# Editing a minibinder against a DUF4440 protein

Our target is a DUF4440 domain-containing protein from Pseudomonadota, and the sequence may represent just one domain.

Target sequence: MFEKSLVPRLVAMFVMAAASSTAACAHEKALSDDEAVRALFLKQVEAENAHDIVKLDSILADGTDDKSSPVSFVARAYQFWGKKEVMTHFEETFKGTWHLDPDMPRIRVITLNTDTVQIYVPTKVTLGAPGKDAVTATYLINQFAVRTSQGWRFTAILPIPAQ

Its site is largely helical, combining a greasy stretch near the N-terminus with a more charged helix and neighboring strand and loop residues. Against it we set an 86-residue binder with three helices.

Starting design: STLTKDQVIAFLARVFTTVSKYKRAEAEGDETSAEKYRAELAEMRGLLEEALPYIEEENAKGNPEFTDSIIELVRKFIAMLSELLQ

Computed backbone of the complex, before any changes:
């Protein structure tokens, strides 16, 4: 079933073998901004579905402190401002049921300027408190990514009930 | 060296970008580009189909790099490409 060359072929596909002749060391081909933001969103989905707080923290933007953090999570019943409040919310959320099933063919990735991208995607969200029945509902998720010195990071997360 | 979760995610993002290019070529009536992107997507689907059982086996062995969540994403992309390429 597995070919001995499978892993090298997958790695080659990601790296794209043509290193620039100007590069002293062969470097992986950098993702375009579009690909990088899409990858960031997929990392978020994977992290949230794994209930991985450390990985989720890594995809959200830092501020100079909690007072200056650009991160928010605003929904109809909840609002959390700053990375600390948002991460505390997810720590509690991950104690129960939390699962994202985004409708990836309907994703929209909208460049707002060279340093800011909006993502829109309808997502089935399954959620429930610990020990309670979970419910599934569709949210129209809007998120904003910003370019930082350390790569793209998400800031505002706006789950809008599809109703 | 070894396949990582981040490399899988980056590849999936490239699939997304290529789907967008394919859909744009179709909308513009650029048949040559559409055929090129369709062929690229078929190759990408094939690689994902080869990778999936490897990733599933590593998950079954307890490799923390390959979670149920990454398996779900890979399966979702294979299904999307299968529908698109019909």
């Amino acid at each position: 079933m597995f070919e001995k060359s499978l892993v090298p072929r997958l790695v080659a596909m990601f790296v794209m073998a043509a290193a620039s002749s100007t590069a002293a060391c062969a470097h992986e081909k950098a993702l375009s901004d579009d690909e990088a933001v899409r990858a960031l969103f997929l990392k978020q989905v994977e992290a949230e579905n794994a209930h991985d707080i450390v990985k989720l923290d890594s995809i959200l933007a830092d501020g100079t402190d909690d007072k200056s953090s650009p991160v928010s999570f605003v929904a109809r019943a909840y609002q959390f401002w700053g990375k600390k409040e948002v991460m505390t919310h997810f720590e509690e959320t991950f104690k129960g049921t939390w699962h994202l099933d985004p409708d990836m063919p309907r994703i929209r990735v909208i460049t707002l300027n060279t340093d800011t991208v909006q993502i829109y995607v309808p997502t089935k969200v399954t959620l429930g408190a610990p020990g309670k029945d979970a419910v599934t509902a569709t949210y129209l998720i809007n998120q904003f990514a910003v370019r930082t010195s350390q790569g793209w990071r998400f800031t505002a997360i706006l789950p809008i009930p599809a109703q | 060296s070894t396949l990582t979760k981040d490399q899988v995610i980056a590849f999936l993002a490239r699939v997304f970008t290529t789907v967008s290019k394919y859909k744009r070529a179709e909308a513009e009536g650029d048949e040559t580009s559409a055929e090129k992107y369709r062929a690229e997507l078929a190759e990408m689907r094939g690689l994902l189909e080869e990778a999936l059982p490897y990733i599933e086996e590593e998950n079954a062995k307890g490799n923390p790099e390959f979670t149920d969540s990454i398996i779900e994403l890979v399966r979702k992309f294979i299904a999307m490409l299968s529908e698109l390429l019909q």

Every structure and outcome here is computed, and nothing is measured at the bench. Each trial edits the working design, our best so far, and is judged against it.

## Trial 1: F11I and S69A

The binder's F11, in helix 1, rests against target M13 and F14. Its S69, in helix 3, contacts target E46 and N49 and hydrogen-bonds to the A50 backbone.

Swap in F11I and S69A, and predicted binding ends up much weaker. The variant cannot be placed reliably. Losing the ring or the hydroxyl could matter, but we cannot separate the two.

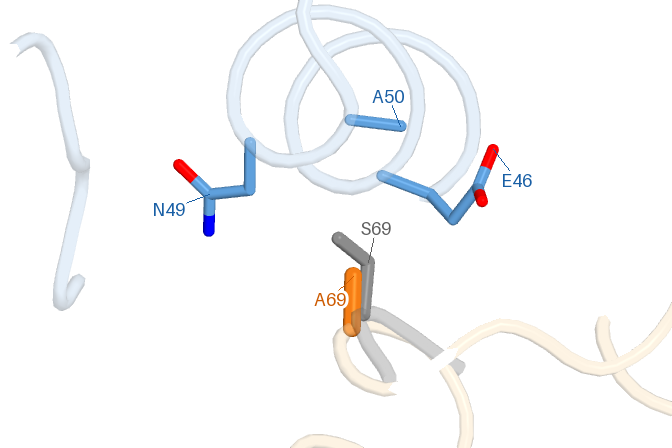
S69A is overlaid on the earlier pose near target E46, N49 and A50, with the old side chain gray, the new one orange and target residues blue. Here and below, any dashes link polar atoms that lie close in one sampled model; the text counts only contacts that most of the models share.

## Trial 2: Q7S

Q7, in the binder's first helix, lies against target F14.

For Q7S, the computed call is far worse, with no dependable binding arrangement. Serine is shorter and less favorable in helices, though the contacts hardly explain so large a drop.

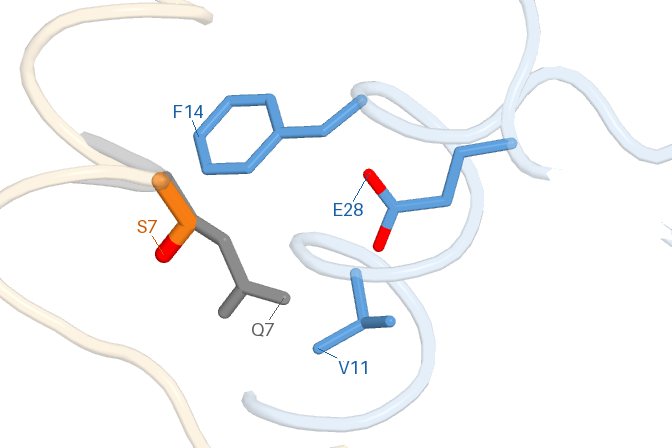
Q7S is overlaid on the earlier pose near target V11, F14 and E28.

## Trial 3: L12I

The binder's L12, also in helix 1, only grazes target L42.

With L12I, predicted binding comes out far weaker, and the placement becomes uncertain. That faint contact explains little. Perhaps isoleucine, which branches close to the backbone, disturbs the binder's own packing.

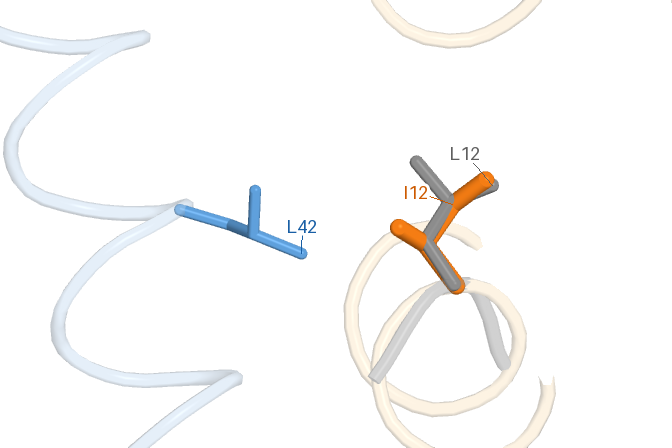
L12I is overlaid on the earlier pose beside target L42.

## Trial 4: T2P and E40A

T2, in the binder's opening loop, brushes target V7. E40, in helix 2, has no lasting target contact.

Given T2P and E40A, the binder is predicted to bind more readily, so we keep both. P2 skims target V7 and V11, and A40 skims S21. Binder L3 gains target V11, and binder R14 now touches target A18 and hydrogen-bonds to its backbone, while binder L47 loses target L10. The benefit may be an indirect reseating, from either edit or both.

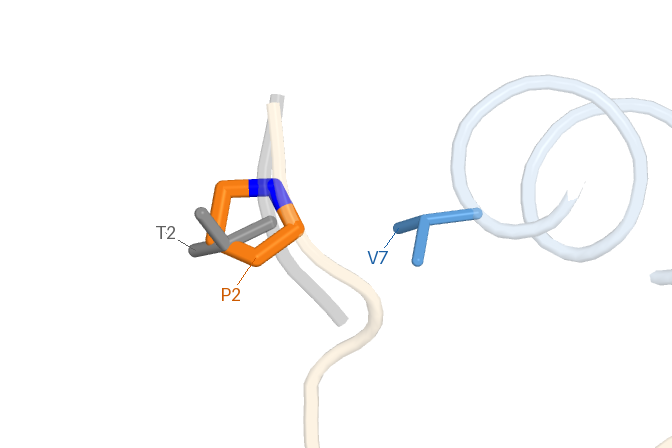
T2P is shown beside target V7.

## Trial 5: R14E

The binder's R14, in helix 1, has that hold on target A18, plus a salt bridge to target E35.

Swap in R14E and we get a much weaker binder in the prediction. E14 merely brushes target S21, and binder M80 loses target M104. Glutamate probably fails to replace arginine's hydrogen-bond donors, and it brings negative charge toward an acidic partner.

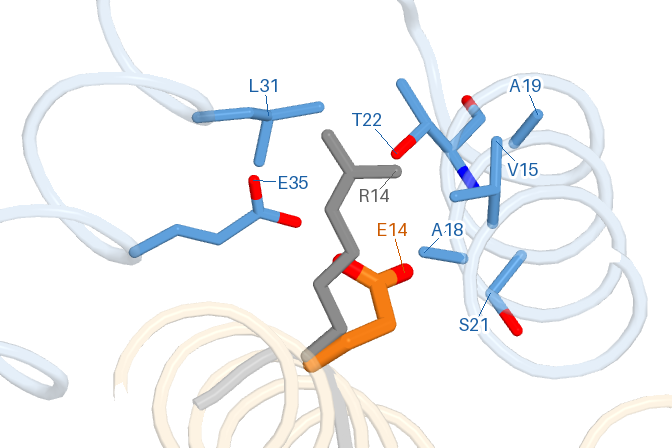
R14E is shown with nearby target residues including A18, S21 and E35.

## Trial 6: A10K and K76N

Binder A10, in helix 1, touches target L31. Binder K76, in helix 3, forms a salt bridge with target D101, hydrogen-bonds to the P102 backbone and lies along P102 and M104.

The predicted verdict on A10K with K76N is far worse, and no reliable complex emerges. Asparagine cannot supply the salt bridge, and lysine may crowd alanine's space. Either could be responsible.

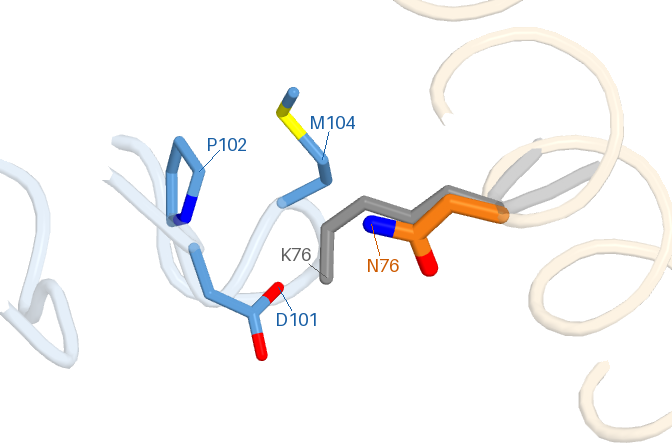
K76N is overlaid on the earlier pose near target D101, P102 and M104.

## Trial 7: I70L and E83K

Both positions belong to the binder's third helix. I70 lightly touches target E46, and E83 makes no persistent contact.

With I70L and E83K, modelled binding comes out stronger, and both join the working design. Neither new residue engages the target more than before. Elsewhere, binder S69 gains contact and a backbone hydrogen bond with target N49, binder L47 regains target L10, and binder R14 lets go of target A18. The helix may settle better, though neither edit can claim the credit alone.

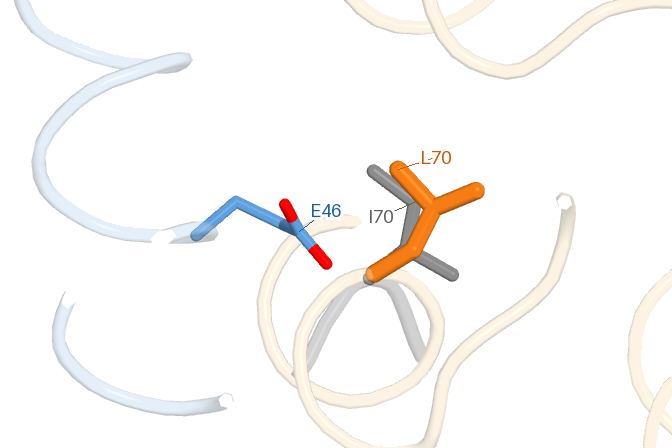
I70L is shown beside target E46.

## Trial 8: L47I

L47, in the binder's second helix, nestles against target L10, M13 and F14.

Carrying L47I, the binder is expected to bind about as before, so we retain leucine. I47 has no steady partner, binder F11 loses target A17, and binder E50 loses target L6. These particular contacts appear dispensable.

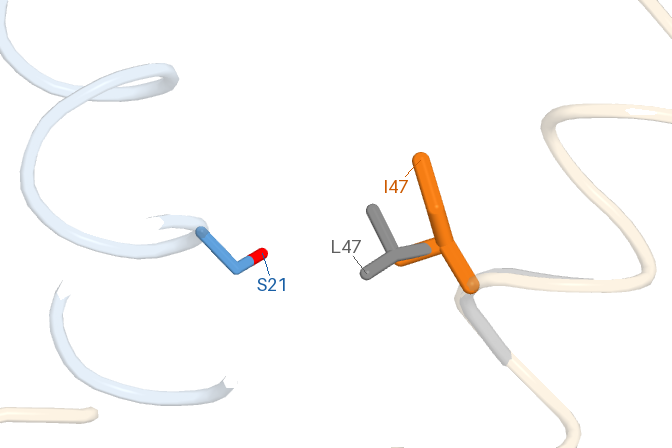
L47I is shown near target S21, with the old binder overlaid on the new pose.

## Trial 9: R14Y and K76V

Binder R14 now hydrogen-bonds to target S20 and the A17 backbone while pairing with E35. Binder K76 still engages target D101, P102 and M104.

Swap in R14Y and K76V, and predicted binding falls sharply, leaving no trustworthy placement. Both edits remove a positive charge facing a target acid, a plausible cause that we cannot apportion between them.

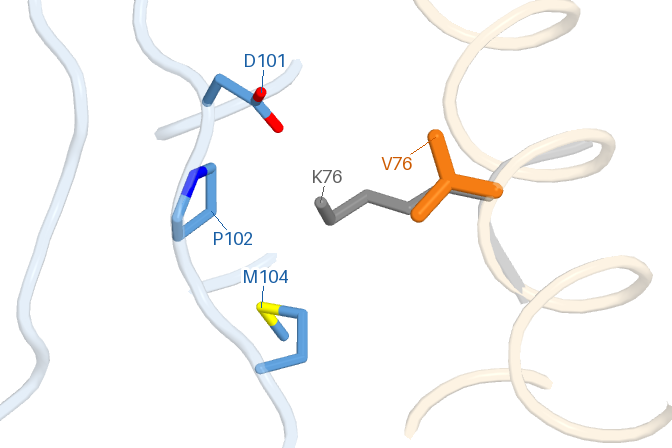
K76V is overlaid on the earlier pose near target D101, P102 and M104.

## Trial 10: L3I and Y54I

Binder L3, in the opening loop, touches target F14. Binder Y54, in helix 2, touches target V7.

For L3I with Y54I, the computed call is no real difference, and neither is kept. The binder shifts: I3 meets target A17, while I54 has no stable contact. Binder F11 trades target F14 for M16, and binder L47 loses target L10 and M13. This greasy surface seems to accept more than one arrangement.

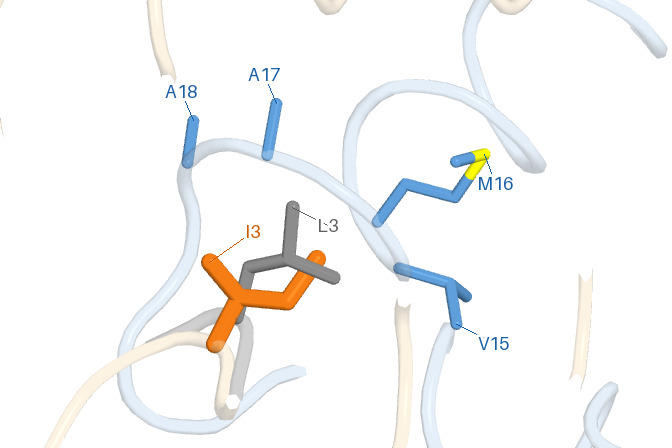
L3I is shown near target V15, M16, A17 and A18, with the old binder overlaid on the new pose.

## Trial 11: K5R and L47P

Binder K5, in helix 1, forms a salt bridge with target E46 and sits near the like charge of target K55. Binder L47 covers target L10, M13 and F14.

With K5R and L47P, predicted binding comes out far weaker, without a credible docked position. Arginine preserves the charge, whereas proline interrupts a helix's backbone hydrogen bonds. That makes proline the likelier culprit, although it is not tested alone.

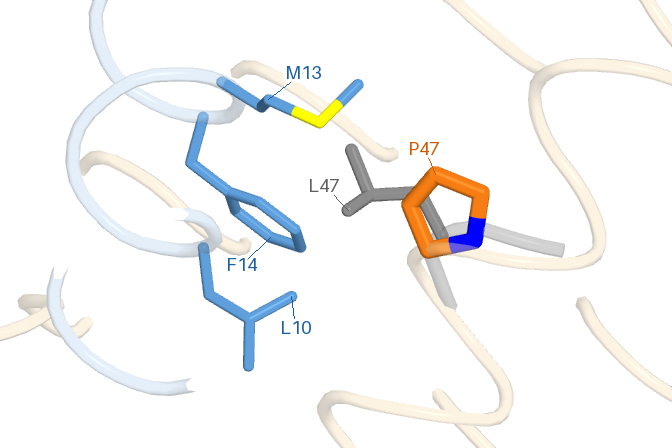
L47P is overlaid on the earlier pose near target L10, M13 and F14.

## Trial 12: A13L and E72Y

Binder A13, in helix 1, sits against target R38 and A39. Binder E72, in helix 3, touches and hydrogen-bonds to target H99.

Given A13L and E72Y, the binder is predicted to bind much less readily, and its position is unresolved. Both edits add bulk. Leucine may not fit where alanine meets the target helix, but tyrosine could also interfere.

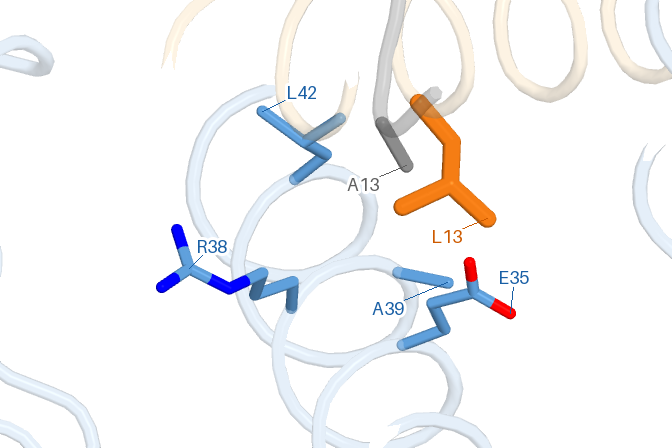
A13L is shown with target E35, R38, A39 and L42.

## Trial 13: A10Y and E50S

Binder A10 now just brushes target A18. Binder E50, in helix 2, touches target L6 and forms a salt bridge with R9.

Swap in A10Y and E50S, and the modelled binder ends up much weaker. It shifts, leaving Y10 without a steady partner and S50 grazing target L6. Binder R14, S20 and L47 lose their links to target E35, R38 and L10, respectively. Added bulk, the missing charge, or both may unseat it.

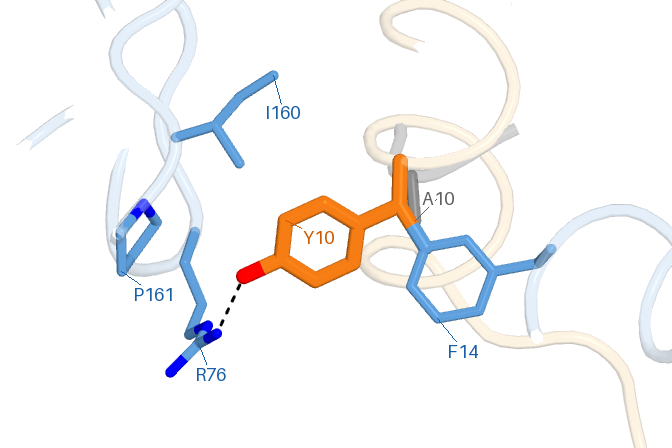
A10Y is shown near target F14, R76, I160 and P161, with the old binder overlaid on the new pose.

## Trial 14: R14L

We return to binder R14, with its polar links to target A17, S20 and E35.

For R14L, the predicted call is far worse, and no convincing complex forms. Leucine introduces no negative charge, so repulsion cannot be the whole story here. Glutamate, tyrosine and leucine all lack arginine's long, positive, hydrogen-bonding side chain, which is probably what this spot needs.

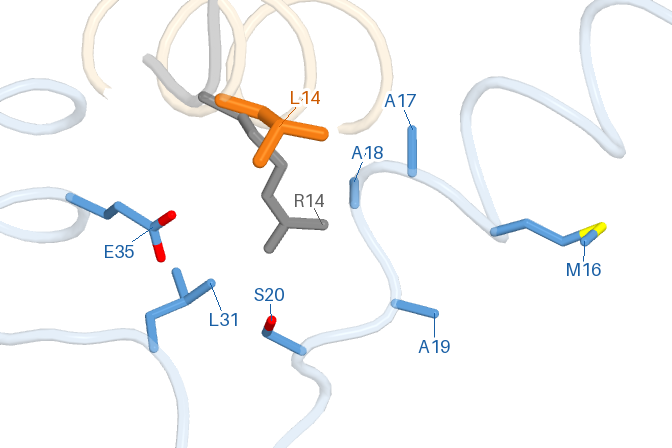
R14L is overlaid on the earlier pose near target residues including A17, S20 and E35.

## Trial 15: F16D

F16, in the binder's first helix, leans against target R38, M104 and I107.

With F16D, predicted binding comes out stronger, and we adopt the edit. D16 gives up target I107 but still touches R38 and M104, adding a salt bridge and a backbone hydrogen bond with R38. Binder T17 and V19 gain target R38 and P105, respectively, while binder L47 loses target L10 and binder K76 loses target M104. Pairing with the arginine's charge apparently outweighs covering it with a ring.

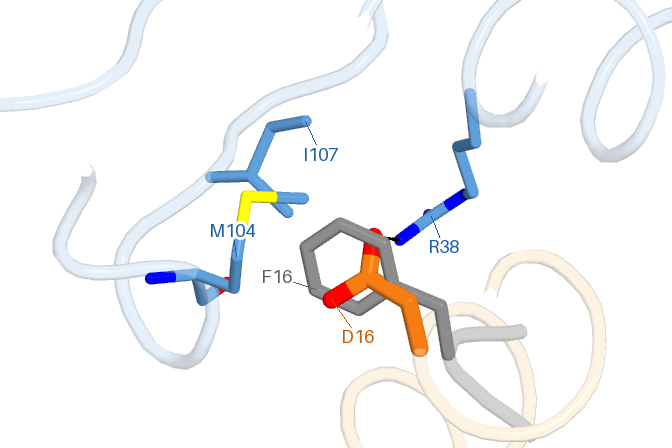
F16D is shown with target R38, M104 and I107.

## Trial 16: K5R and E72T

Binder K5 pairs with target E46, and binder E72 hydrogen-bonds to target H99.

Carrying K5R and E72T, the binder is expected to bind much as before, so the working design stands. R5 keeps the salt bridge but presses near target K55, which loses its bridge to binder D6. T72 disengages from target H99, suggesting that bond is optional. Arginine's acceptability here also strengthens our suspicion of proline in trial 11.

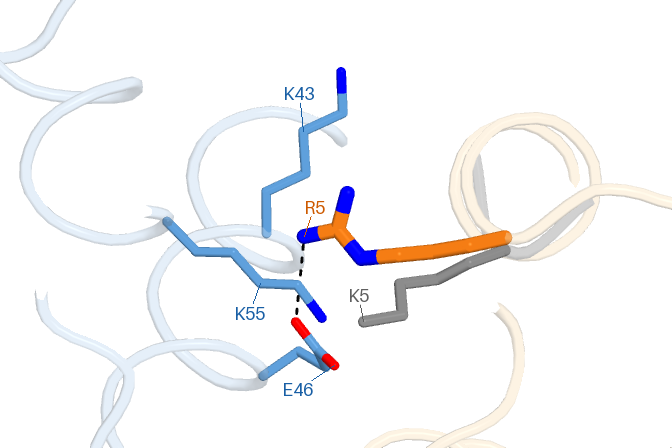
K5R is shown with target K43, E46 and K55.

## Trial 17: K5A and Y54L

Again we edit binder K5, the partner of target E46, together with binder Y54, now against target F2, V7 and L10.

Swap in K5A and Y54L, and predicted binding stays about level, so neither is retained. A5 makes no lasting contact, and L54 meets target L6 and L10. Binder D6 switches its salt bridge from target K55 to K43, while binder I9 loses target L42 and binder L47 loses target F14. The new contacts may offset the losses.

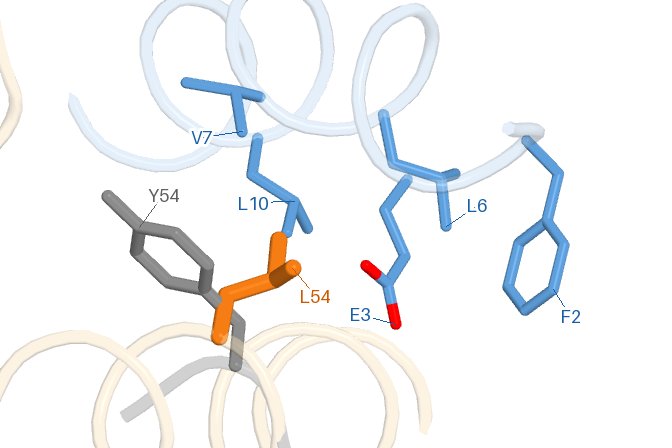
Y54L is shown with target F2, E3, L6, V7 and L10.

## Trial 18: F11T and E72D

Binder F11 rests against target F14 and A17, and binder E72 holds target H99.

For F11T with E72D, the computed call is about the same, and we keep neither. T11 only skims target L10 and M13, and D72 skims H99. Binder S69 moves its hydrogen bonding from the backbones of target N49 and A50 to that of E46, and binder I9 loses target L42. The ring seems unnecessary in this design, which cautions against blaming its loss for trial 1.

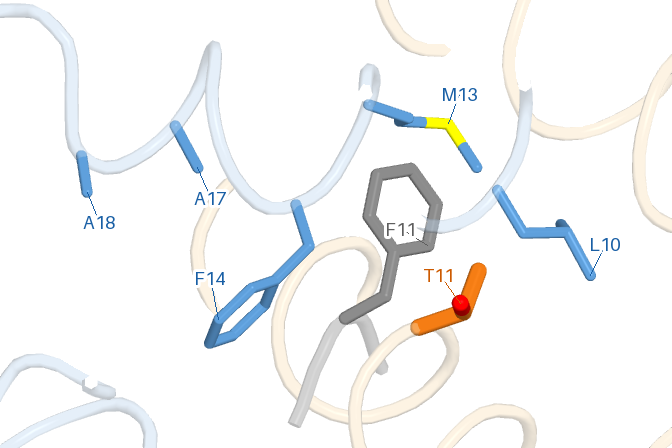
F11T is shown with target L10, M13, F14, A17 and A18.

## What this target wants

The best design comes from trial 15 and carries T2P, F16D, E40A, I70L and E83K. Its predicted binding is far better than at the start, and its interface is modelled with confidence.

Final design: SPLTKDQVIAFLARVDTTVSKYKRAEAEGDETSAEKYRAALAEMRGLLEEALPYIEEENAKGNPEFTDSLIELVRKFIAMLSKLLQ

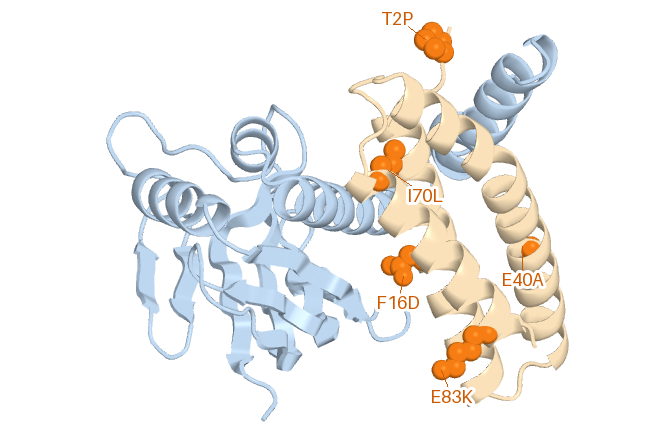
The final complex shows the target in pale blue, the binder in pale orange and the side chains changed from the start as orange spheres.

The predictions most clearly favor two charged residues on the binder's first helix: arginine at 14, hydrogen-bonding to target A17 and S20 beside E35, and aspartate at 16, paired with target R38. Binder Q7 and L12 are also best preserved, for reasons the contacts leave unclear.

With less certainty, because the evidence comes from paired edits, they favor small residues at binder positions 10 and 13, serine at 69 near target N49 and A50, glutamate at 50 facing target R9, and lysine at 76 facing target D101.

Binder L3, F11, L47 and Y54 cover the greasy patch around target L10 and F14, where the predictions tolerate several replacements, as they do at binder positions 5 and 72. What they discourage is giving up R14, removing the other charged anchors, adding bulk where helix 1 sits close to the target, and putting proline inside helix 2.